# Reading an antibody interface on TnpW, one mutant at a time

The starting design was an antibody Fv modelled against the transposon-encoded protein TnpW from unclassified Lachnospiraceae. No binding measurements enter into what follows; every structure and outcome is a prediction.

Target sequence: MAQKYQIGDTAYIVESNRFIRDVKITKHIAGSYIIKFVDSGGGIRVHESRLFPSEEDANNMLKERAYHNSC

Starting Fv: VH: QVQLVQSGAEVKKPGASVKVSCKASGYSIINLTIHWVRQAPGQRLEWMGWIFLFNGETKYSQKFQGRVTITRDTSASTAYMELSSLRSEDTAVYYCAGGRSYPGRNVYFKYWGQGTLVTVSS VL: DIQMTQSPSTLSASVGDRVTITCRASQSIDSKLAWYQQKPGKAPKLLIYDADDLQSGVPSRFSGSGSGTEFTLTISSLQPDDFATYYCQQADSNPQTFGQGTKVEIK

Folding the sequences together gives this model.
Amino acid sequence: MAQKYQIGDTAYIVESNRFIRDVKITKHIAGSYIIKFVDSGGGIRVHESRLFPSEEDANNMLKERAYHNSC
Amino acid sequence: QVQLVQSGAEVKKPGASVKVSCKASGYSIINLTIHWVRQAPGQRLEWMGWIFLFNGETKYSQKFQGRVTITRDTSASTAYMELSSLRSEDTAVYYCAGGRSYPGRNVYFKYWGQGTLVTVSS
Amino acid sequence: DIQMTQSPSTLSASVGDRVTITCRASQSIDSKLAWYQQKPGKAPKLLIYDADDLQSGVPSRFSGSGSGTEFTLTISSLQPDDFATYYCQQADSNPQTFGQGTKVEIK
Repeated sequence: MAQKYQIGDTAYIVESNRFIRDVKITKHIAGSYIIKFVDSGGGIRVHESRLFPSEEDANNMLKERAYHNSC
Repeated sequence: QVQLVQSGAEVKKPGASVKVSCKASGYSIINLTIHWVRQAPGQRLEWMGWIFLFNGETKYSQKFQGRVTITRDTSASTAYMELSSLRSEDTAVYYCAGGRSYPGRNVYFKYWGQGTLVTVSS
Repeated sequence: DIQMTQSPSTLSASVGDRVTITCRASQSIDSKLAWYQQKPGKAPKLLIYDADDLQSGVPSRFSGSGSGTEFTLTISSLQPDDFATYYCQQADSNPQTFGQGTKVEIK
């Protein structure tokens, strides 16, 4: 399976349907990544689908979620 | 794409106050922590304090406690730093700087305002 | 307050040189250290955070290392754009504090 992110890449996560958080990719594990949060230094494992390669992509997801919630 | 844009340069007399604004724009700016950092001519950077834009929580450097007030305008995504009882040694470029925070508070300055020169002279 | 001391204060170098700048903390700050580049009349620019994490968009010739009390910034092959002043910042405790700066000049 193709590796979308490389170790050392910056990526983005949407939290609580409200906030973009900056993350650093620290490890790749079969369809998932270990990431480190820039704001706290804490690490978690996330599926690739949780990650966005740009702030714009993450923001587009926020707008999509806001639209669905208002319907 | 977060941008921080500061108000213009100020010239003040000793004993006066100055209030510098820092307007944030871009994606997900609600969770920015904005720090205020100053740089006197030829000197190192000096941290003054921060505000978390989402809830208004602040922290101040003990050196400036009592003279600095950091506030926000919730409707305008803008932070303010007010420094009172100005002295000649307060002449510096004042920067706002910061990054996205939640639940932590970001301590590394990814985004910077352009700086505001405050000159204190008699 | 944690004092941050950089060395050297000024460094003369040529394009292509390997440049190393050191930063020492007066007490352990674990890995809570950042490096910034500043050019005259401009705001600082974040290069390295958490001692060795390269900020997005920063050229890979920049690298950081260290932990505890001693840290280094290395430029593997100096480029014309790299002539600037460099500052370290400890982010372990308040008040956050900065080194006095290292000016990198053309030889």

Numbering runs sequentially along each chain, without an antibody numbering scheme. The heavy-chain CDRs lay across the target strand from Arg18 to Asp22, with CDR-H3 also reaching loop residue Asp39. Heavy-chain Gln1, Tyr27, Arg100, Lys110 and Tyr111 gathered around Glu55 on a target helix. To one side, light-chain CDR-L2 and framework residue Tyr49 met target Lys24, Lys36 and Val38.

## 1. Heavy-chain R100K and light-chain D53E

Heavy-chain Arg100 lay against target Ile20 and formed salt bridges with Asp22 and Glu55. Light-chain Asp53 touched target Lys24 and paired with Lys36. The pair was logged with far worse predicted affinity.

The mutant could not be placed reliably on the target. Both charges were preserved, so side-chain reach or shape probably mattered at one or both positions.

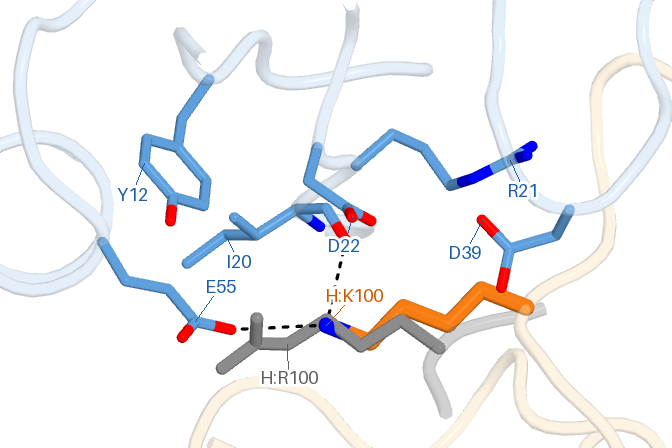
Heavy-chain R100K near target Ile20, Asp22 and Glu55, with the old side chain gray, the new one orange and target residues blue. Throughout, dashed lines are the polar contacts of just the one model drawn; the text goes by what most predictions agree on, which may be fewer bonds.

## 2. Heavy-chain I30T and N106S

Heavy-chain Ile30 rested on target Phe19, and heavy-chain Asn106 on target Asp39. The affinity prediction went down.

Thr30 and Ser106 only grazed those partners. Heavy-chain Ser28 gained a hydrogen bond to the target Arg18 backbone, while light-chain Tyr49 left target Lys24. Both smaller side chains covered less surface, which may explain the decline.

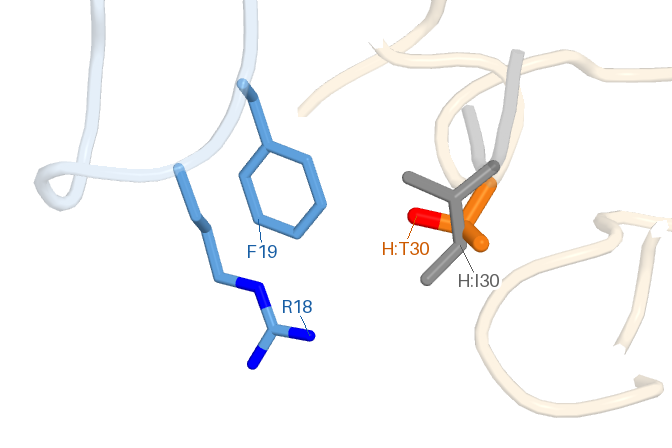
Heavy-chain I30T beside target Arg18 and Phe19.

## 3. Heavy-chain N31D and Y102S

Both original residues touched target Phe19. Asn31 also hydrogen-bonded to the target Ile20 backbone, and Tyr102 made backbone hydrogen bonds to target Arg21 and Asp39. With these replacements in the running best, predicted binding weakened.

Asp31 kept the old contacts and added a salt bridge to target Arg21, while Ser102 only hydrogen-bonded to Arg21. Heavy-chain Ile30 lost target Phe19, and heavy-chain Arg100 lost target Asp22. The new charge pair apparently could not cover these losses.

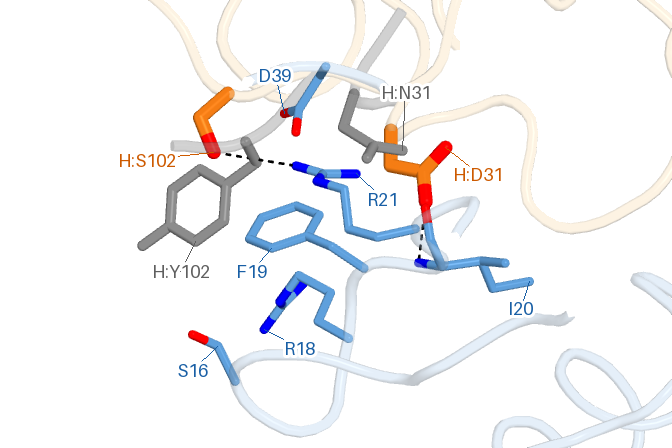
Heavy-chain N31D and Y102S around target Phe19, Ile20, Arg21 and Asp39.

## 4. Heavy-chain Y111G

Heavy-chain Tyr111 hydrogen-bonded to target Glu55. This replacement was logged with a large loss of predicted affinity.

No trustworthy pose emerged. Glycine removes both the hydroxyl and the ring, so it may have loosened the base of CDR-H3 as well as breaking that bond.

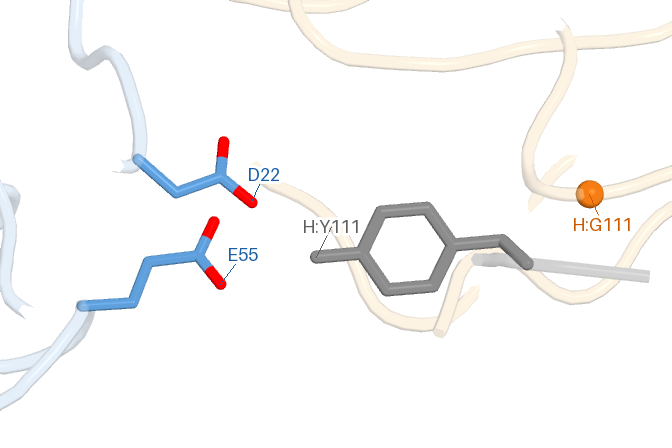
Heavy-chain Y111G near target Asp22 and Glu55.

## 5. Heavy-chain S28N and light-chain S31T

Heavy-chain Ser28 touched target Ile20 and hydrogen-bonded to its backbone; light-chain Ser31 had no stable target contact. Computed affinity pointed downward.

Asn28 bonded to the backbones of target Arg18 and Ile20 and touched Phe19 and Ile20, while Thr31 remained unengaged. Other contacts came and went, including loss of the salt bridge from heavy-chain Lys110 to target Glu55. The contacts did not clearly explain the result.

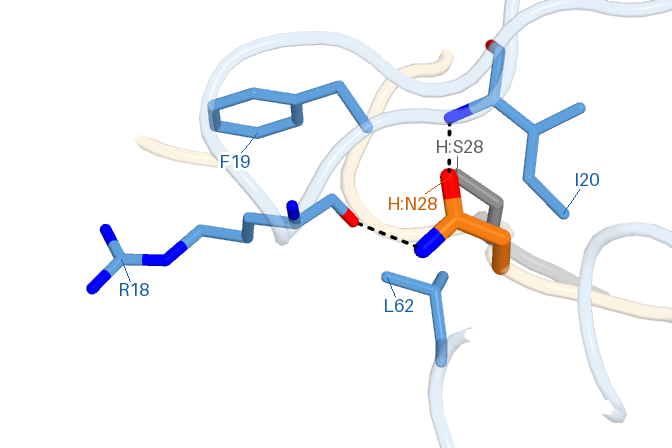
Heavy-chain S28N beside target Arg18, Phe19 and Ile20.

## 6. Heavy-chain P103E and Y108W

Heavy-chain Pro103 only brushed target Arg21 and Asp39, and heavy-chain Tyr108 hardly reached target Val38. When both replacements were introduced, predicted binding improved, and this mutant became the running best.

Trp108 settled against Val38 and hydrogen-bonded to its backbone, a job suited to indole's broad face and NH. Glu103 made no lasting contact. Next door, heavy-chain Tyr102 traded its backbone bond to target Arg21 for packing on Glu15 and Arg21 and a hydrogen bond to Ser16. Either tryptophan's fit or a loop adjustment after losing proline could have helped.

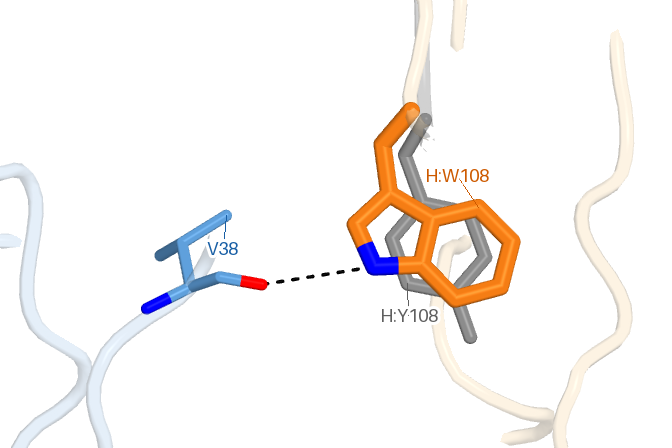
Heavy-chain Y108W beside target Val38.

## 7. Heavy-chain S28G

Heavy-chain Ser28 still sat against target Ile20 and bonded to its backbone. Logging this replacement showed improved predicted affinity, and it was carried forward.

Gly28 scarcely touched Ile20, but heavy-chain Ile30 gained packing against target Arg18. Glycine may have let CDR-H1 settle more comfortably, which would also fit the poorer result of the Asn28 mutant. A hydrogen bond was evidently not always worth keeping.

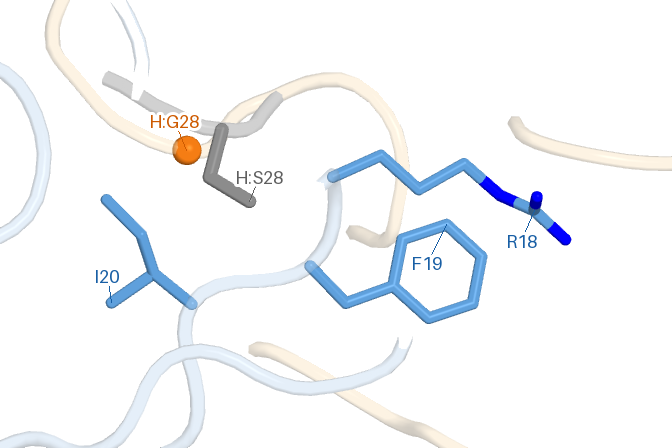
Heavy-chain S28G near target Arg18, Phe19 and Ile20.

## 8. Heavy-chain N106T and light-chain D92G

Heavy-chain Asn106 leaned on target Asp39, while light-chain Asp92 had no consistent partner on the target. The affinity prediction went up, and both replacements joined the running best.

Thr106 kept the Asp39 contact, and Gly92 stayed out of the interface. Heavy-chain Glu103 now packed and formed a salt bridge with target Arg21 and made a backbone hydrogen bond to Asp39, although heavy-chain Lys110 lost target Glu55. Branched threonine may have steadied the loop, but a contribution from Gly92 could not be excluded.

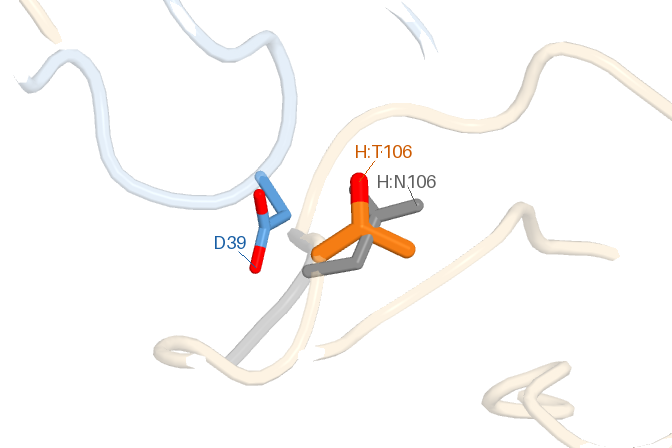
Heavy-chain N106T beside target Asp39.

## 9. Heavy-chain Y111L and light-chain S56P

Heavy-chain Tyr111 supplied its hydrogen bond to target Glu55, and light-chain Ser56 just skimmed target Thr10. Adding these to the running best weakened predicted binding.

Pro56 packed against Thr10, but Leu111 had no dependable contact. Heavy-chain Lys110 regained target Glu55 and lost a hydrogen bond to target Tyr12. Together with Y111G, this suggested that bulk could replace only part of what tyrosine provided.

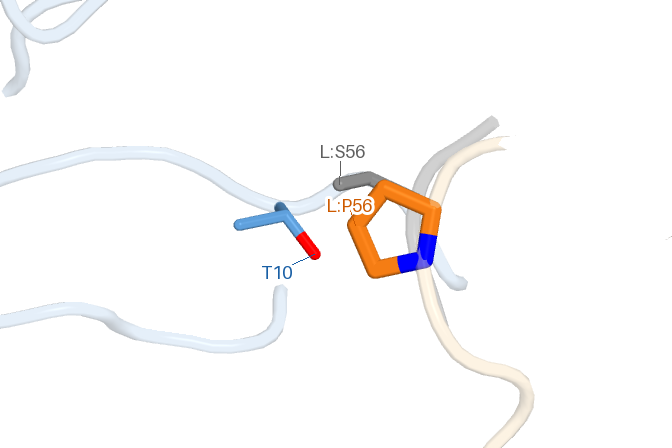
Light-chain S56P beside target Thr10.

## 10. Heavy-chain I30V and light-chain Y49T

Heavy-chain Ile30 covered target Arg18 and Phe19, and light-chain Tyr49 lay against target Lys24 and Val38. The logged affinity prediction was much worse.

Val30 held only Phe19, and Thr49 lost both partners. Heavy-chain Glu103 also let go of target Arg21 and Asp39. Trimming packing at two separate patches probably unsettled the interface, though the blame could not be divided.

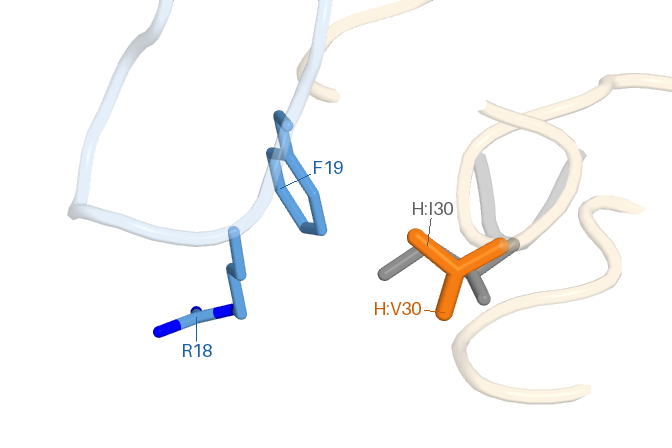
Heavy-chain I30V beside target Arg18 and Phe19.

## 11. Heavy-chain R100Q and G104A

Heavy-chain Arg100 packed against target Ile20 and Glu55 and bridged Asp22 and Glu55. Heavy-chain Gly104 made a backbone hydrogen bond to target Asp39. Modelled affinity moved down.

Gln100 offered just a hydrogen bond to Glu55. Ala104 kept the backbone bond and added contact with target Ser40. The likelier cost was putting a neutral amide between two carboxylates that arginine had served together.

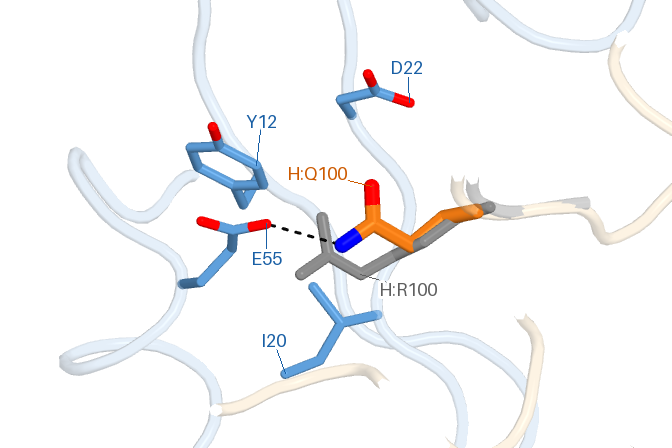
Heavy-chain R100Q near target Ile20, Asp22 and Glu55.

## 12. Heavy-chain Y27D and R100K

Heavy-chain Tyr27 lay along target Glu55, Glu56 and Asn59, while heavy-chain Arg100 touched target Ile20 and linked Asp22 with Glu55. With both replaced, predicted binding weakened sharply.

Asp27 kept the helix contacts and hydrogen-bonded to Asn59, but brought negative charge beside two glutamates. Lys100 retained its packing and the Glu55 bridge but missed Asp22. Repulsion and lysine's narrower bonding reach were both plausible causes.

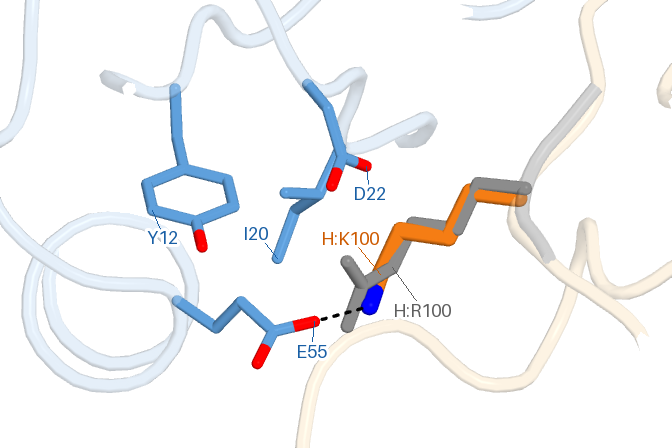
Heavy-chain R100K near target Tyr12, Ile20, Asp22 and Glu55.

## 13. Heavy-chain E103Y and light-chain D50E

Heavy-chain Glu103 paired with target Arg21 and made a backbone bond to Asp39; light-chain Asp50 formed a salt bridge with target Lys36. Predicted affinity was logged as worse.

Tyr103 found no steady partner, and Glu50 only just reached Lys36. Two salt bridges had gone, one apparently through lost charge and the other through altered geometry.

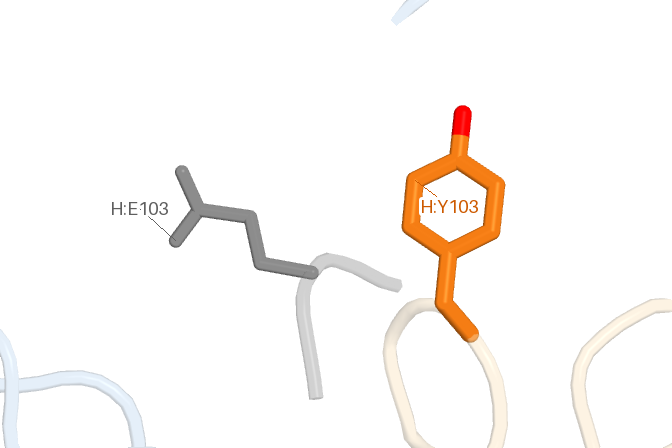
Heavy-chain E103Y, with the old binder laid onto the new pose and no target residue close enough to draw.

## 14. Heavy-chain R100L and light-chain D53Y

Heavy-chain Arg100 held target Ile20, Asp22 and Glu55, and light-chain Asp53 met target Lys24 and Lys36. The affinity prediction dropped steeply.

The modelled placement was too uncertain to read contacts from. Both replacements removed a charge facing oppositely charged target residues, which probably left those groups poorly compensated.

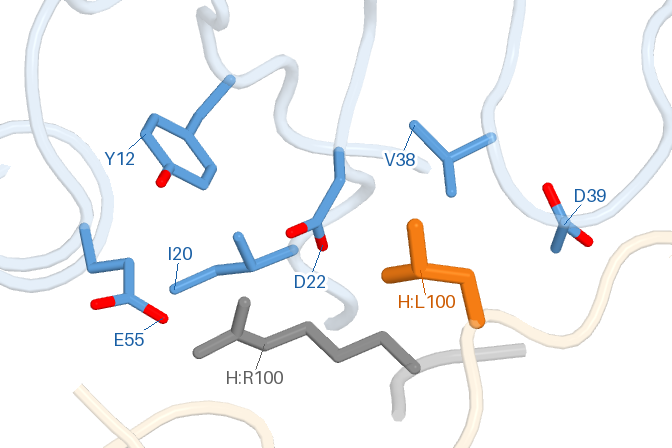
Heavy-chain R100L near target Ile20, Asp22 and Glu55, with the mutant laid onto the earlier design's pose.

## 15. Heavy-chain T106S

Heavy-chain Thr106 rested against target Asp39. When serine took its place in the running best, predicted binding weakened.

Ser106 barely reached Asp39, and heavy-chain Glu103 lost its contacts with target Arg21 and Asp39. Only a methyl group had been removed, so it seemed to help both local packing and the positioning of CDR-H3.

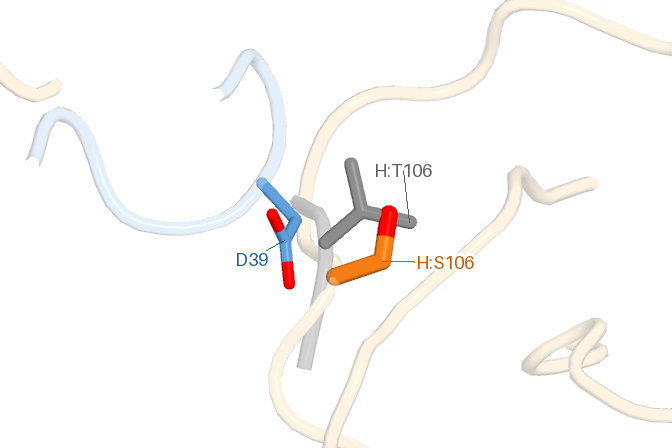
Heavy-chain T106S beside target Asp39.

## 16. Heavy-chain Y27F

Heavy-chain Tyr27 packed along target Glu55, Glu56 and Asn59. This one was logged with predicted affinity about the same, and the running best kept tyrosine.

Phe27 touched the same residues, suggesting that the ring did the work and the hydroxyl was dispensable.

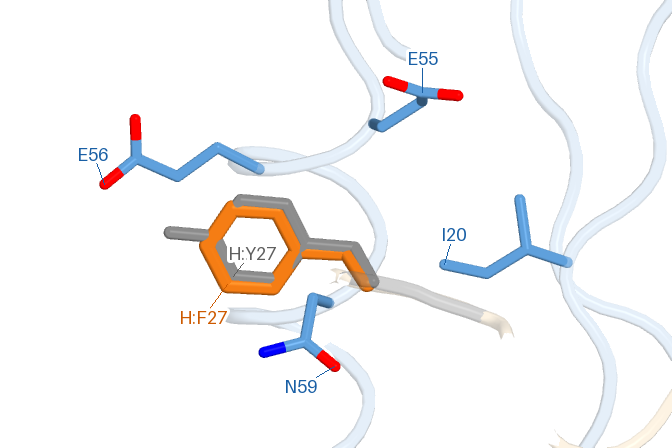
Heavy-chain Y27F beside target Glu55, Glu56 and Asn59.

## 17. Heavy-chain G28I and T106V

Heavy-chain Gly28 hardly touched target Ile20, and heavy-chain Thr106 sat on target Asp39. Computed affinity fell by a large margin.

Ile28 reached target Ile20, Asn59 and Leu62, but Val106 only grazed Asp39, and heavy-chain Glu103 again lost target Arg21 and Asp39. Bulk at position 28 may have displaced CDR-H1. Valine has threonine's shape without its hydroxyl, so polarity may also have mattered at 106.

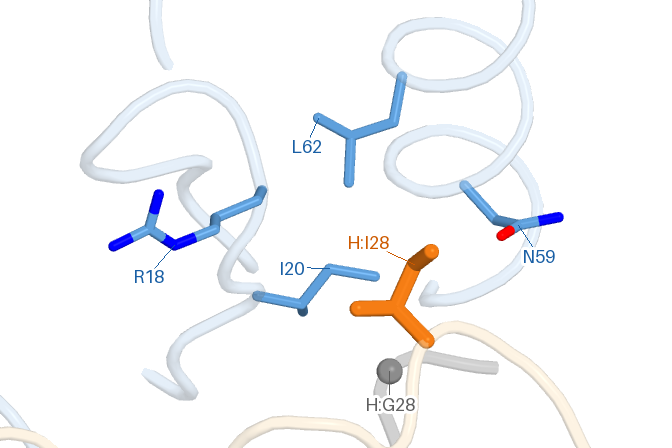
Heavy-chain G28I near target Ile20, Asn59 and Leu62.

## The best design and what TnpW wants

The best design was mutant 8, carrying heavy-chain S28G, P103E, N106T and Y108W with light-chain D92G. Its predicted binding was far better than the start's, with a confidently modelled interface.

Final Fv: VH: QVQLVQSGAEVKKPGASVKVSCKASGYGIINLTIHWVRQAPGQRLEWMGWIFLFNGETKYSQKFQGRVTITRDTSASTAYMELSSLRSEDTAVYYCAGGRSYEGRTVWFKYWGQGTLVTVSS VL: DIQMTQSPSTLSASVGDRVTITCRASQSIDSKLAWYQQKPGKAPKLLIYDADDLQSGVPSRFSGSGSGTEFTLTISSLQPDDFATYYCQQAGSNPQTFGQGTKVEIK

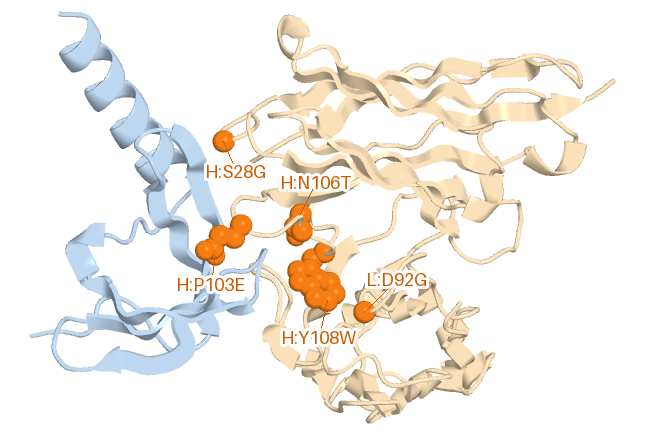
The whole final complex, with the target pale blue, the binder pale orange and side chains that differ from the start as orange spheres.

The predictions favored matched charges with the right reach: heavy-chain Arg100 between target Asp22 and Glu55, heavy-chain Glu103 facing target Arg21, and light-chain Asp50 and Asp53 at target Lys36. They also favored substantial packing groups: heavy-chain Ile30 and Tyr102 around target Phe19, and heavy-chain Trp108 and light-chain Tyr49 at target Val38. These preferences came from paired replacements, so individual contributions remained uncertain.

Single replacements gave firmer guidance on the heavy chain: glycine over serine at 28, threonine over serine at 106, tyrosine over glycine at 111, and either tyrosine or phenylalanine at 27 against the target helix. The predictions argued against bulk at heavy-chain 28, an acid beside target Glu55 and Glu56, trimming the packing residues, and assuming that a same-charge replacement would keep a salt bridge.